Target, the UPF0260 protein J057_22795 from Pseudomonadota: MIAQIPFWQRKRFHEMSPAEWESLCDGCGKCCLTKLEDEDTGEVYYTDLACEYMDGDTCQCTVYSTRQQKVPDCIVLSPVVFGPDSMQDFHWLPRTCAYRLLAEDKPLPDWHPLVSGDPDSVHEAQVSVRYRTVSNAEVDEADWEEHIIHWVL

Starting binder: NEEEEFLRALQQVFRINSRRLLREAAGDPEVLAEVRALIAAILNARTFEEYRELARRLRELMEEFRRRQ

Predicted complex (target, then binder):
Amino acid sequence: MIAQIPFWQRKRFHEMSPAEWESLCDGCGKCCLTKLEDEDTGEVYYTDLACEYMDGDTCQCTVYSTRQQKVPDCIVLSPVVFGPDSMQDFHWLPRTCAYRLLAEDKPLPDWHPLVSGDPDSVHEAQVSVRYRTVSNAEVDEADWEEHIIHWVL
Amino acid sequence: NEEEEFLRALQQVFRINSRRLLREAAGDPEVLAEVRALIAAILNARTFEEYRELARRLRELMEEFRRRQ
């Protein structure tokens, strides 16, 4: 291995190629979980209810290129949301999300695929939602509060 | 097209974060009304320039409100 600084340590988000930008995603699937917000306190609770288009085996979106058409409320991460024109509060992202970690000037964890070289390391570290979700299409919205989980950080 | 995508992304994240601003202002009806109006305008902005100006005005409003608390 030559002694070259990895792109995520030497480049700002806006300097990354699209492929570099996309490779930051660890594949954990947490962003595809339905979240509930307490209207009075603003506290956000994750559920184990995944977007119907997330593959529960791979934790990947099966309609990625058209995700906004299929799920209009899907948040699409781009470098601009981490720049000076955005609020700099990332409470809406999991604490383990690479985009949040890098935006907060924190290192990628050892289990991140870019660090480990293994796309399965996120699952082996028990960070991902793999095998721990139910499709939100299969659960009546009135019952969603019963699906609140506490293992997503 | 690219500008529209970036603006939409900014607006999506702003919507999430704006709820805290509403809770913060909830005890002052006049400030709350101004905050609501600015949030609605920001979410309907059609250009980066529009978005930036409205966001600046909201930031200034909240800074002034916080100084009085």
């Amino acid at each position: 291995m030559i002694a070259q600084i990895p792109f995520w340590q030497r480049k700002r988000f806006h300097e990354m190629s699209p492929a570099e930008w996309e490779s930051l995603c660890d594949g954990c699937g947490k962003c595809c979980l339905t979240k509930l917000e307490d209207e009075d306190t603003g506290e956000v609770y994750y559920t184990d209810l995944a977007c119907e288009y997330m593959d529960g085996d791979t934790c990947q979106c099966t309609v990625y290129s058209t995700r906004q058409q299929k799920v209009p409320d899907c948040i699409v991460l781009s470098p601009v949301v981490f720049g000076p024109d955005s609020m700099q509060d990332f409470h809406w992202l999991p604490r383990t999300c690479a985009y949040r970690l890098l935006a907060e000037d924190k290192p990628l964890p050892d289990w991140h695929p870019l660090v480990s070289g293994d796309p399965d390391s996120v699952h082996e570290a028990q960070v991902s939602v793999r095998y721990r979700t139910v499709s939100n299409a299969e659960v009546d919205e009135a019952d969603w509060e019963e699906h609140i989980i506490h293992w997503v950080l | 097209n690219e500008e529209e995508e970036f603006l939409r992304a900014l607006q999506q994240v702003f919507r999430i974060n704006s709820r805290r601003l509403l809770r913060e202002a909830a005890g002052d009806p006049e400030v709350l009304a101004e905050v609501r109006a600015l949030i609605a305008a920001i979410l309907n902005a059609r250009t980066f320039e529009e978005y930036r100006e409205l966001a600046r005005r909201l930031r200034e409003l909240m800074e002034e409100f916080r100084r009085r608390q």

The site consisted mostly of target loops, with a nonpolar patch (Ile75, Val80, Val81, Met87, Trp92) and, nearby, His91 and the acidic Glu37, Asp85 and Asp89. The binder laid its first helix across this surface, while its third helix reached Val80 and Asp85. All structures and outcomes described here were computed, not measured.

Val13→Asn greatly reduced predicted binding. In the binder's first helix, Val13 had rested against the target's Val81 and Trp92, and the variant could not be placed on the target with confidence. A polar amide probably suited this greasy pocket poorly, since it would have to shed water without finding good hydrogen-bond partners.

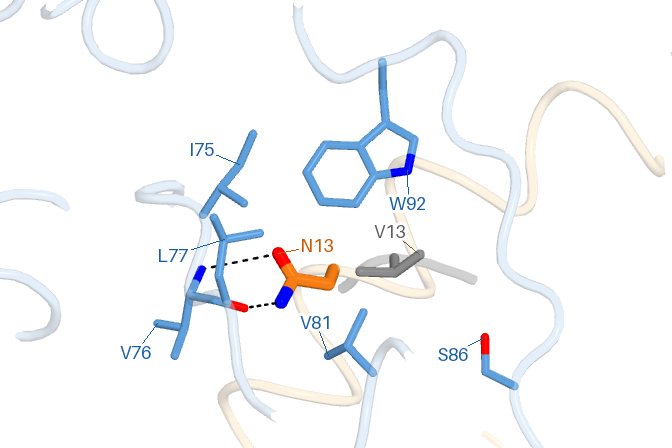
Val13→Asn near target Ile75, Val81 and Trp92, with the old side chain in gray, the new one in orange and target residues in blue. The close-ups each come from a single predicted structure, whose polar contacts are dashed; the text counts only contacts that most of the models share.

Leu10→Phe also ranked far worse than the starting design. Leu10, a turn earlier on the same helix, had fitted against the target's Val80, Asp85 and Ser86, whereas the variant had no reliable binding arrangement. Both side chains are hydrophobic, so the ring's bulk and rigidity were the likelier problem.

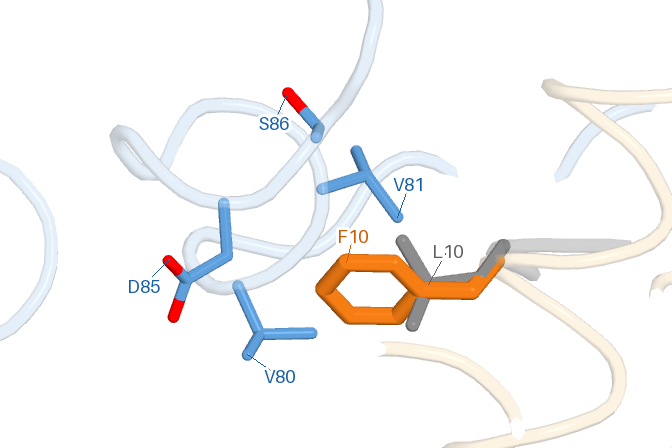
Leu10→Phe beside target Val80, Val81, Asp85 and Ser86.

With Arg52→Tyr, the binder was predicted to bind more weakly. Arg52, on the third helix, had formed a salt bridge with the target's Asp85, which tyrosine could touch but not complement in charge. Binder Leu10 also lost Asp85 and Ser86, and Asn17 lost Met87. New contacts with target Gln88 and the Asp85 backbone apparently did not compensate.

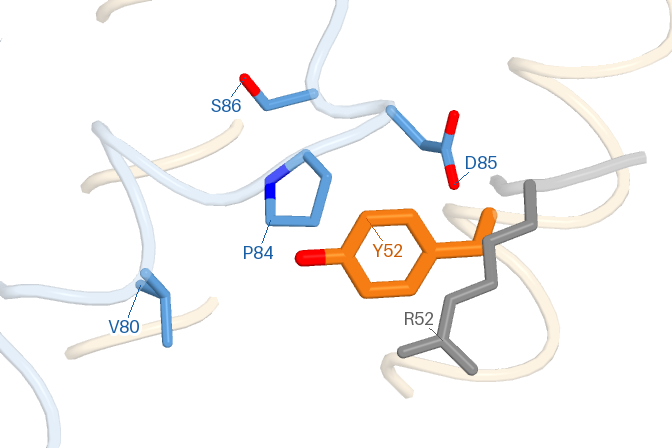
Arg52→Tyr near target Val80, Asp85 and Ser86.

Ile39→Val improved predicted binding and became the running best. Position 39 lay in the binder's second helix, where neither residue made persistent contact with the target. The interface contacts did not explain the gain, although removing one carbon might have altered how the binder's helices settled together.

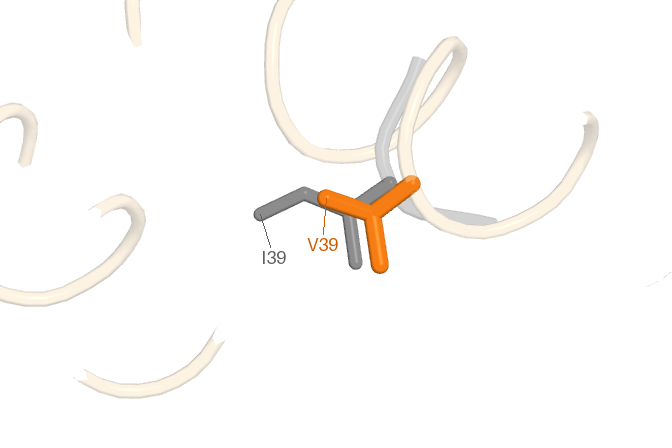
Ile39→Val, with no target residue near enough to be drawn.

Arg20→His, made on this new background, was expected to reduce affinity sharply. The first-helix arginine had paired with the target's Asp89 and lain against His91. With the shorter, mostly neutral histidine, the binder's position on the target became uncertain, leaving it unclear whether charge, shape or polarity was responsible.

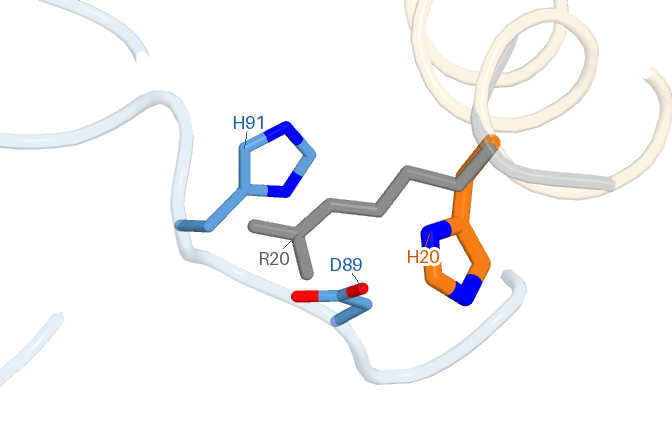
Arg20→His, with the variant laid onto the earlier design's pose, beside target Asp89 and His91.

Arg19→Tyr ranked worse than the running best. Arg19, also in the first helix, only grazed the target's Glu37 in that design. Tyrosine leaned against Glu37, and binder Asn17 gained a hydrogen bond to His91, but binder Arg23 lost its salt bridge to Glu37. This acidic spot seemed to prefer a positive neighbor to an aromatic one.

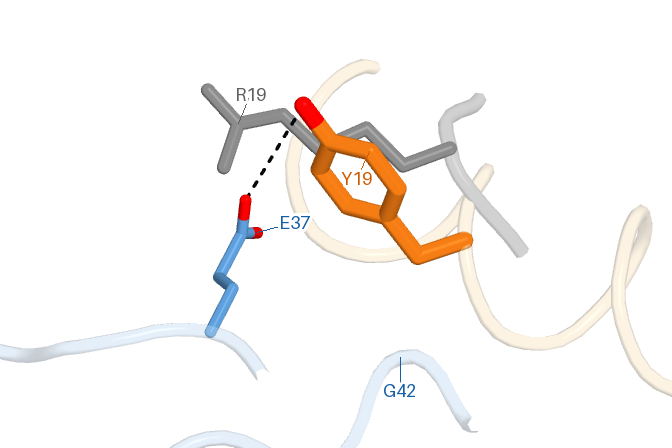
Arg19→Tyr near target Glu37 and Gly42.

The Arg20→Leu variant was predicted to bind more tightly, and it replaced the running best. Leucine gave up the salt bridge to the target's Asp89 but stayed against His91. That charge pair was therefore dispensable, and its loss alone could hardly explain the histidine result. A nonpolar, helix-favoring side chain may simply have fitted the His91 ring better.

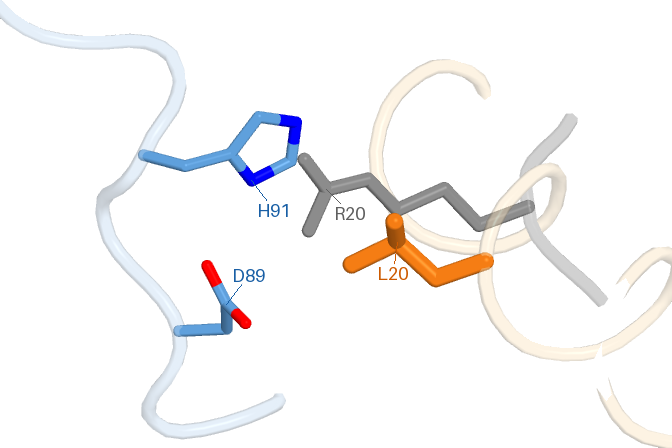
Arg20→Leu beside target Asp89 and His91.

Phe48→Arg left predicted binding about unchanged and was not kept. In the running best, this third-helix phenylalanine lay against the target's Asp85, and arginine turned that contact into a salt bridge. With binder Arg52 already serving Asp85, further positive charge may have gained no more than was lost with the ring.

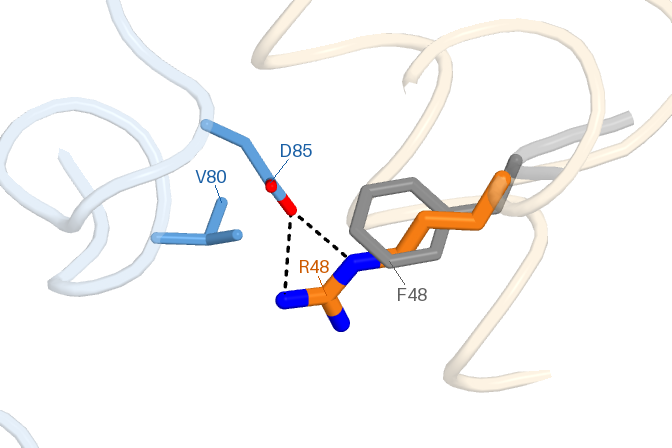
Phe48→Arg near target Val80 and Asp85.

Phe6→Glu was expected to enhance affinity and was carried forward. Both residues touched the target's Val80, while binder Leu10 lost its contact there, so the contacts offered no clear reason for the gain. Near the start of the first helix, glutamate might have stabilized the helix or tolerated partial exposure to water better than phenylalanine.

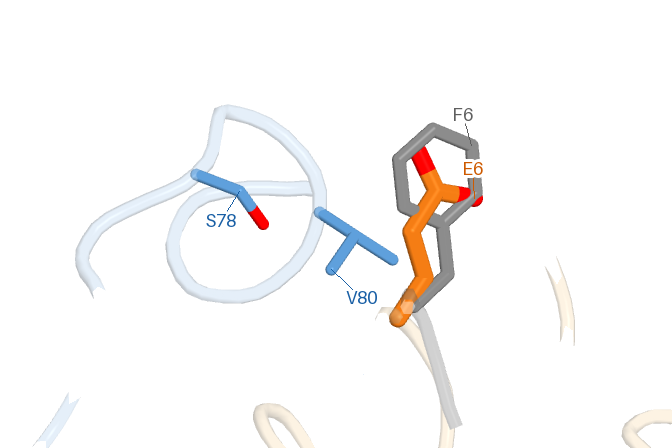
Phe6→Glu beside target Ser78 and Val80.

After Arg19→Lys, predicted binding was essentially the same, and arginine stayed. In the running best, Arg19 now formed a salt bridge with the target's Glu37. Lysine preserved it and also laid its chain against that residue. Together with the tyrosine result, this suggested that positive charge mattered more than the group carrying it.

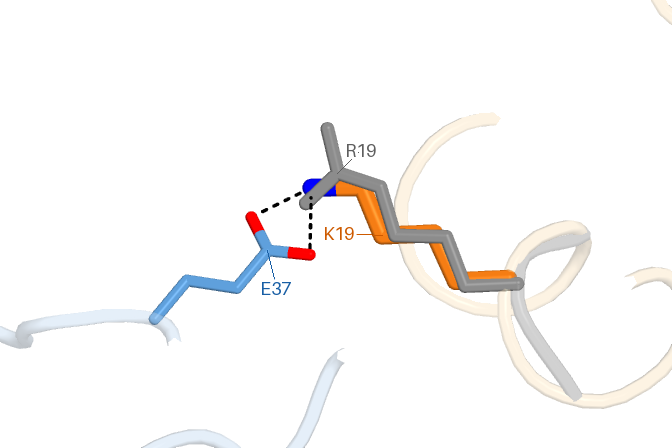
Arg19→Lys next to target Glu37.

Leu21→Met ranked far worse. Leucine and methionine both met the target's Met87 from the first helix, and the variant even added contacts from binder Arg23 to Asp40 and from Tyr51 to the Asp85 backbone. These changes did not account for the drop, though the more flexible methionine may have supported the binder's own fold less well.

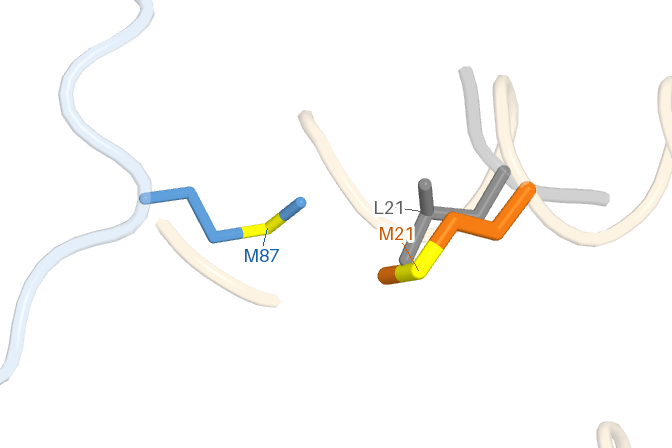
Leu21→Met next to target Met87.

Predicted binding fell steeply with Ser18→Ala. This first-helix serine had only brushed the target's Met87, and alanine made no lasting contact. Binder Leu10 regained Val80 and Tyr51 reached Asp85, but Asn17 lost its hydrogen bond to the Asp89 backbone. Ser18 may thus have acted indirectly, by helping to position its neighbor.

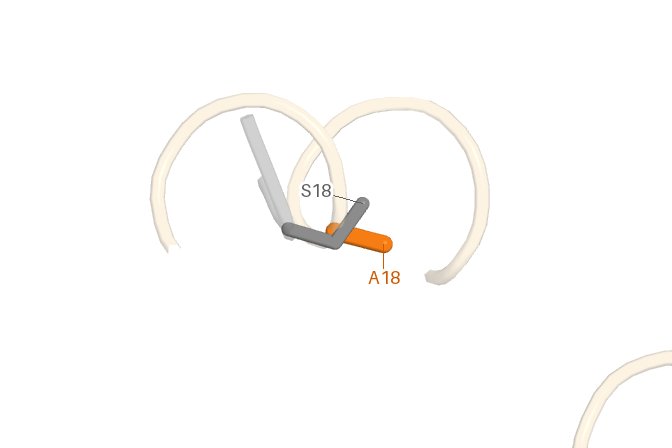
Ser18→Ala, with no target residue within drawing distance.

Asn17→Trp was predicted to bind worse than the running best. From the middle of the first helix, Asn17 had touched the target's Met87 and hydrogen-bonded to His91 and the Asp89 backbone. Tryptophan covered Met87 and Asp89 without those bonds, and binder Leu21 lost Met87 while Leu10 regained Val80. Bulk appeared to be a poor exchange for well-placed polar contacts.

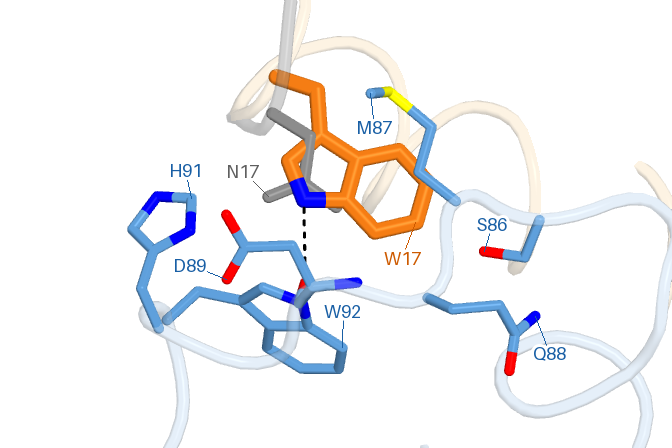
Asn17→Trp among target Met87, Asp89, His91 and Trp92.

Arg52→Trp caused a large reduction in predicted binding. Like tyrosine, tryptophan touched the target's Asp85 without a salt bridge, and binder Leu10 again lost Asp85 and Ser86, this time meeting Val80. Binder Phe48 lost Val80, while Gln12 reached the Pro72 backbone and Leu20 reached Asp89. Both aromatic variants suggested that Arg52 helped hold the Asp85 loop against the binder.

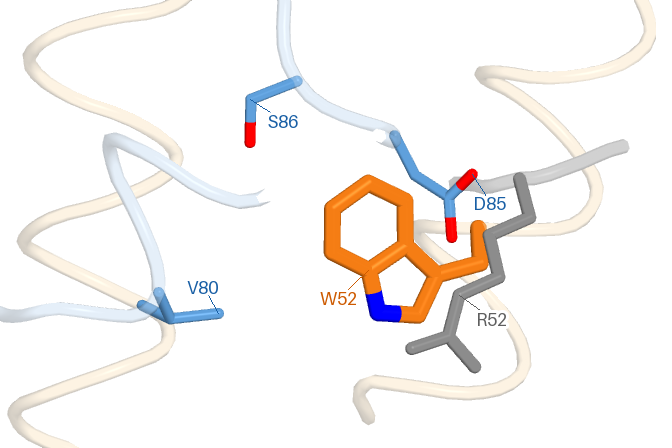
Arg52→Trp near target Val80, Asp85 and Ser86.

Arg23→Ser ranked about level with the running best and was not adopted. Late in the first helix, Arg23 had lain along the target's Thr41 and Gly42, hydrogen-bonding to the Thr41 backbone. Serine still touched Thr41 and bonded to the Asp40 backbone instead, while binder Arg15 gained a salt bridge to Glu37. This edge of the site seemed able to trade one polar arrangement for another.

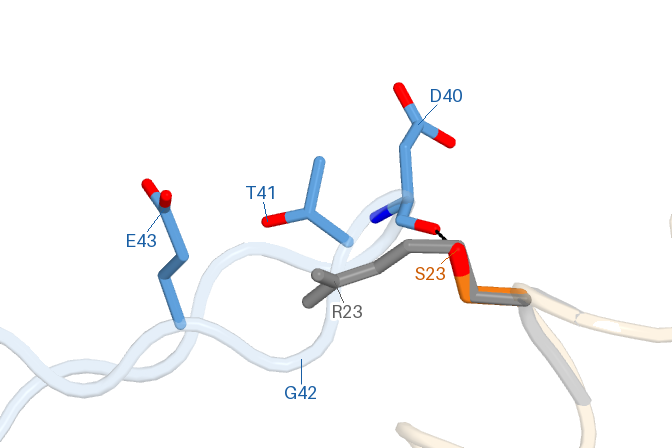
Arg23→Ser beside target Asp40, Thr41 and Gly42.

The Asn17→Lys variant was predicted to bind much more weakly. Lysine kept contact with the target's Met87, and binder Leu10 regained Val80, but the hydrogen bonds to His91 and the Asp89 backbone disappeared. No salt bridge to Asp89 replaced them. As with tryptophan, a longer side chain apparently could not reproduce the geometry of asparagine's compact amide.

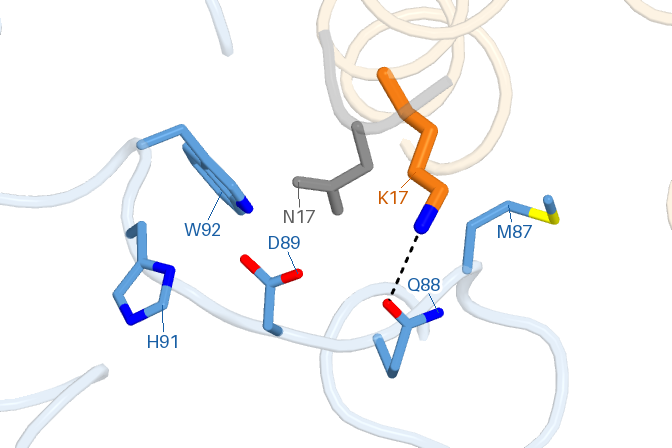
Asn17→Lys among target Met87, Asp89, His91 and Trp92.

The best design overall carried Phe6→Glu + Arg20→Leu + Ile39→Val. It ranked far better than the starting binder, and its interface was predicted with confidence.

Final binder: NEEEEELRALQQVFRINSRLLLREAAGDPEVLAEVRALVAAILNARTFEEYRELARRLRELMEEFRRRQ

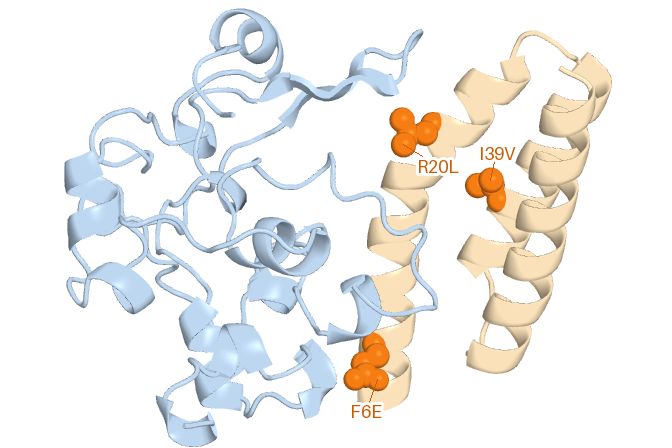
The whole final complex, with the target in pale blue, the binder in pale orange and the side chains that differ from the start as orange spheres.

The predictions favored a first helix with closely fitting nonpolar side chains: Leu10 against the target's Asp85 and Ser86, Val13 against Val81 and Trp92, Leu20 against His91 and Leu21 against Met87. Binder Phe14 and Ile16 extended this face, and Gln12 bonded to the Cys74 backbone, but none of these was varied. The favored polar anchors were Asn17, bonded to His91 and the Asp89 backbone, Arg52 paired with Asp85, and arginine or lysine at 19 facing Glu37. Glu6, Ser18 and Val39 were also preferred, for less certain reasons, while positions 23 and 48 tolerated the alternatives tried.

The predictions argued against a polar amide at binder position 13, aromatic rings at 10, 19 or 52, histidine at 20, and long or bulky replacements for Asn17. Even the mild-looking Ser18→Ala and Leu21→Met were strongly disfavored. Although the site was acidic, the predictions favored positive charge only in particular places, and a salt bridge was not by itself a sign of a better design.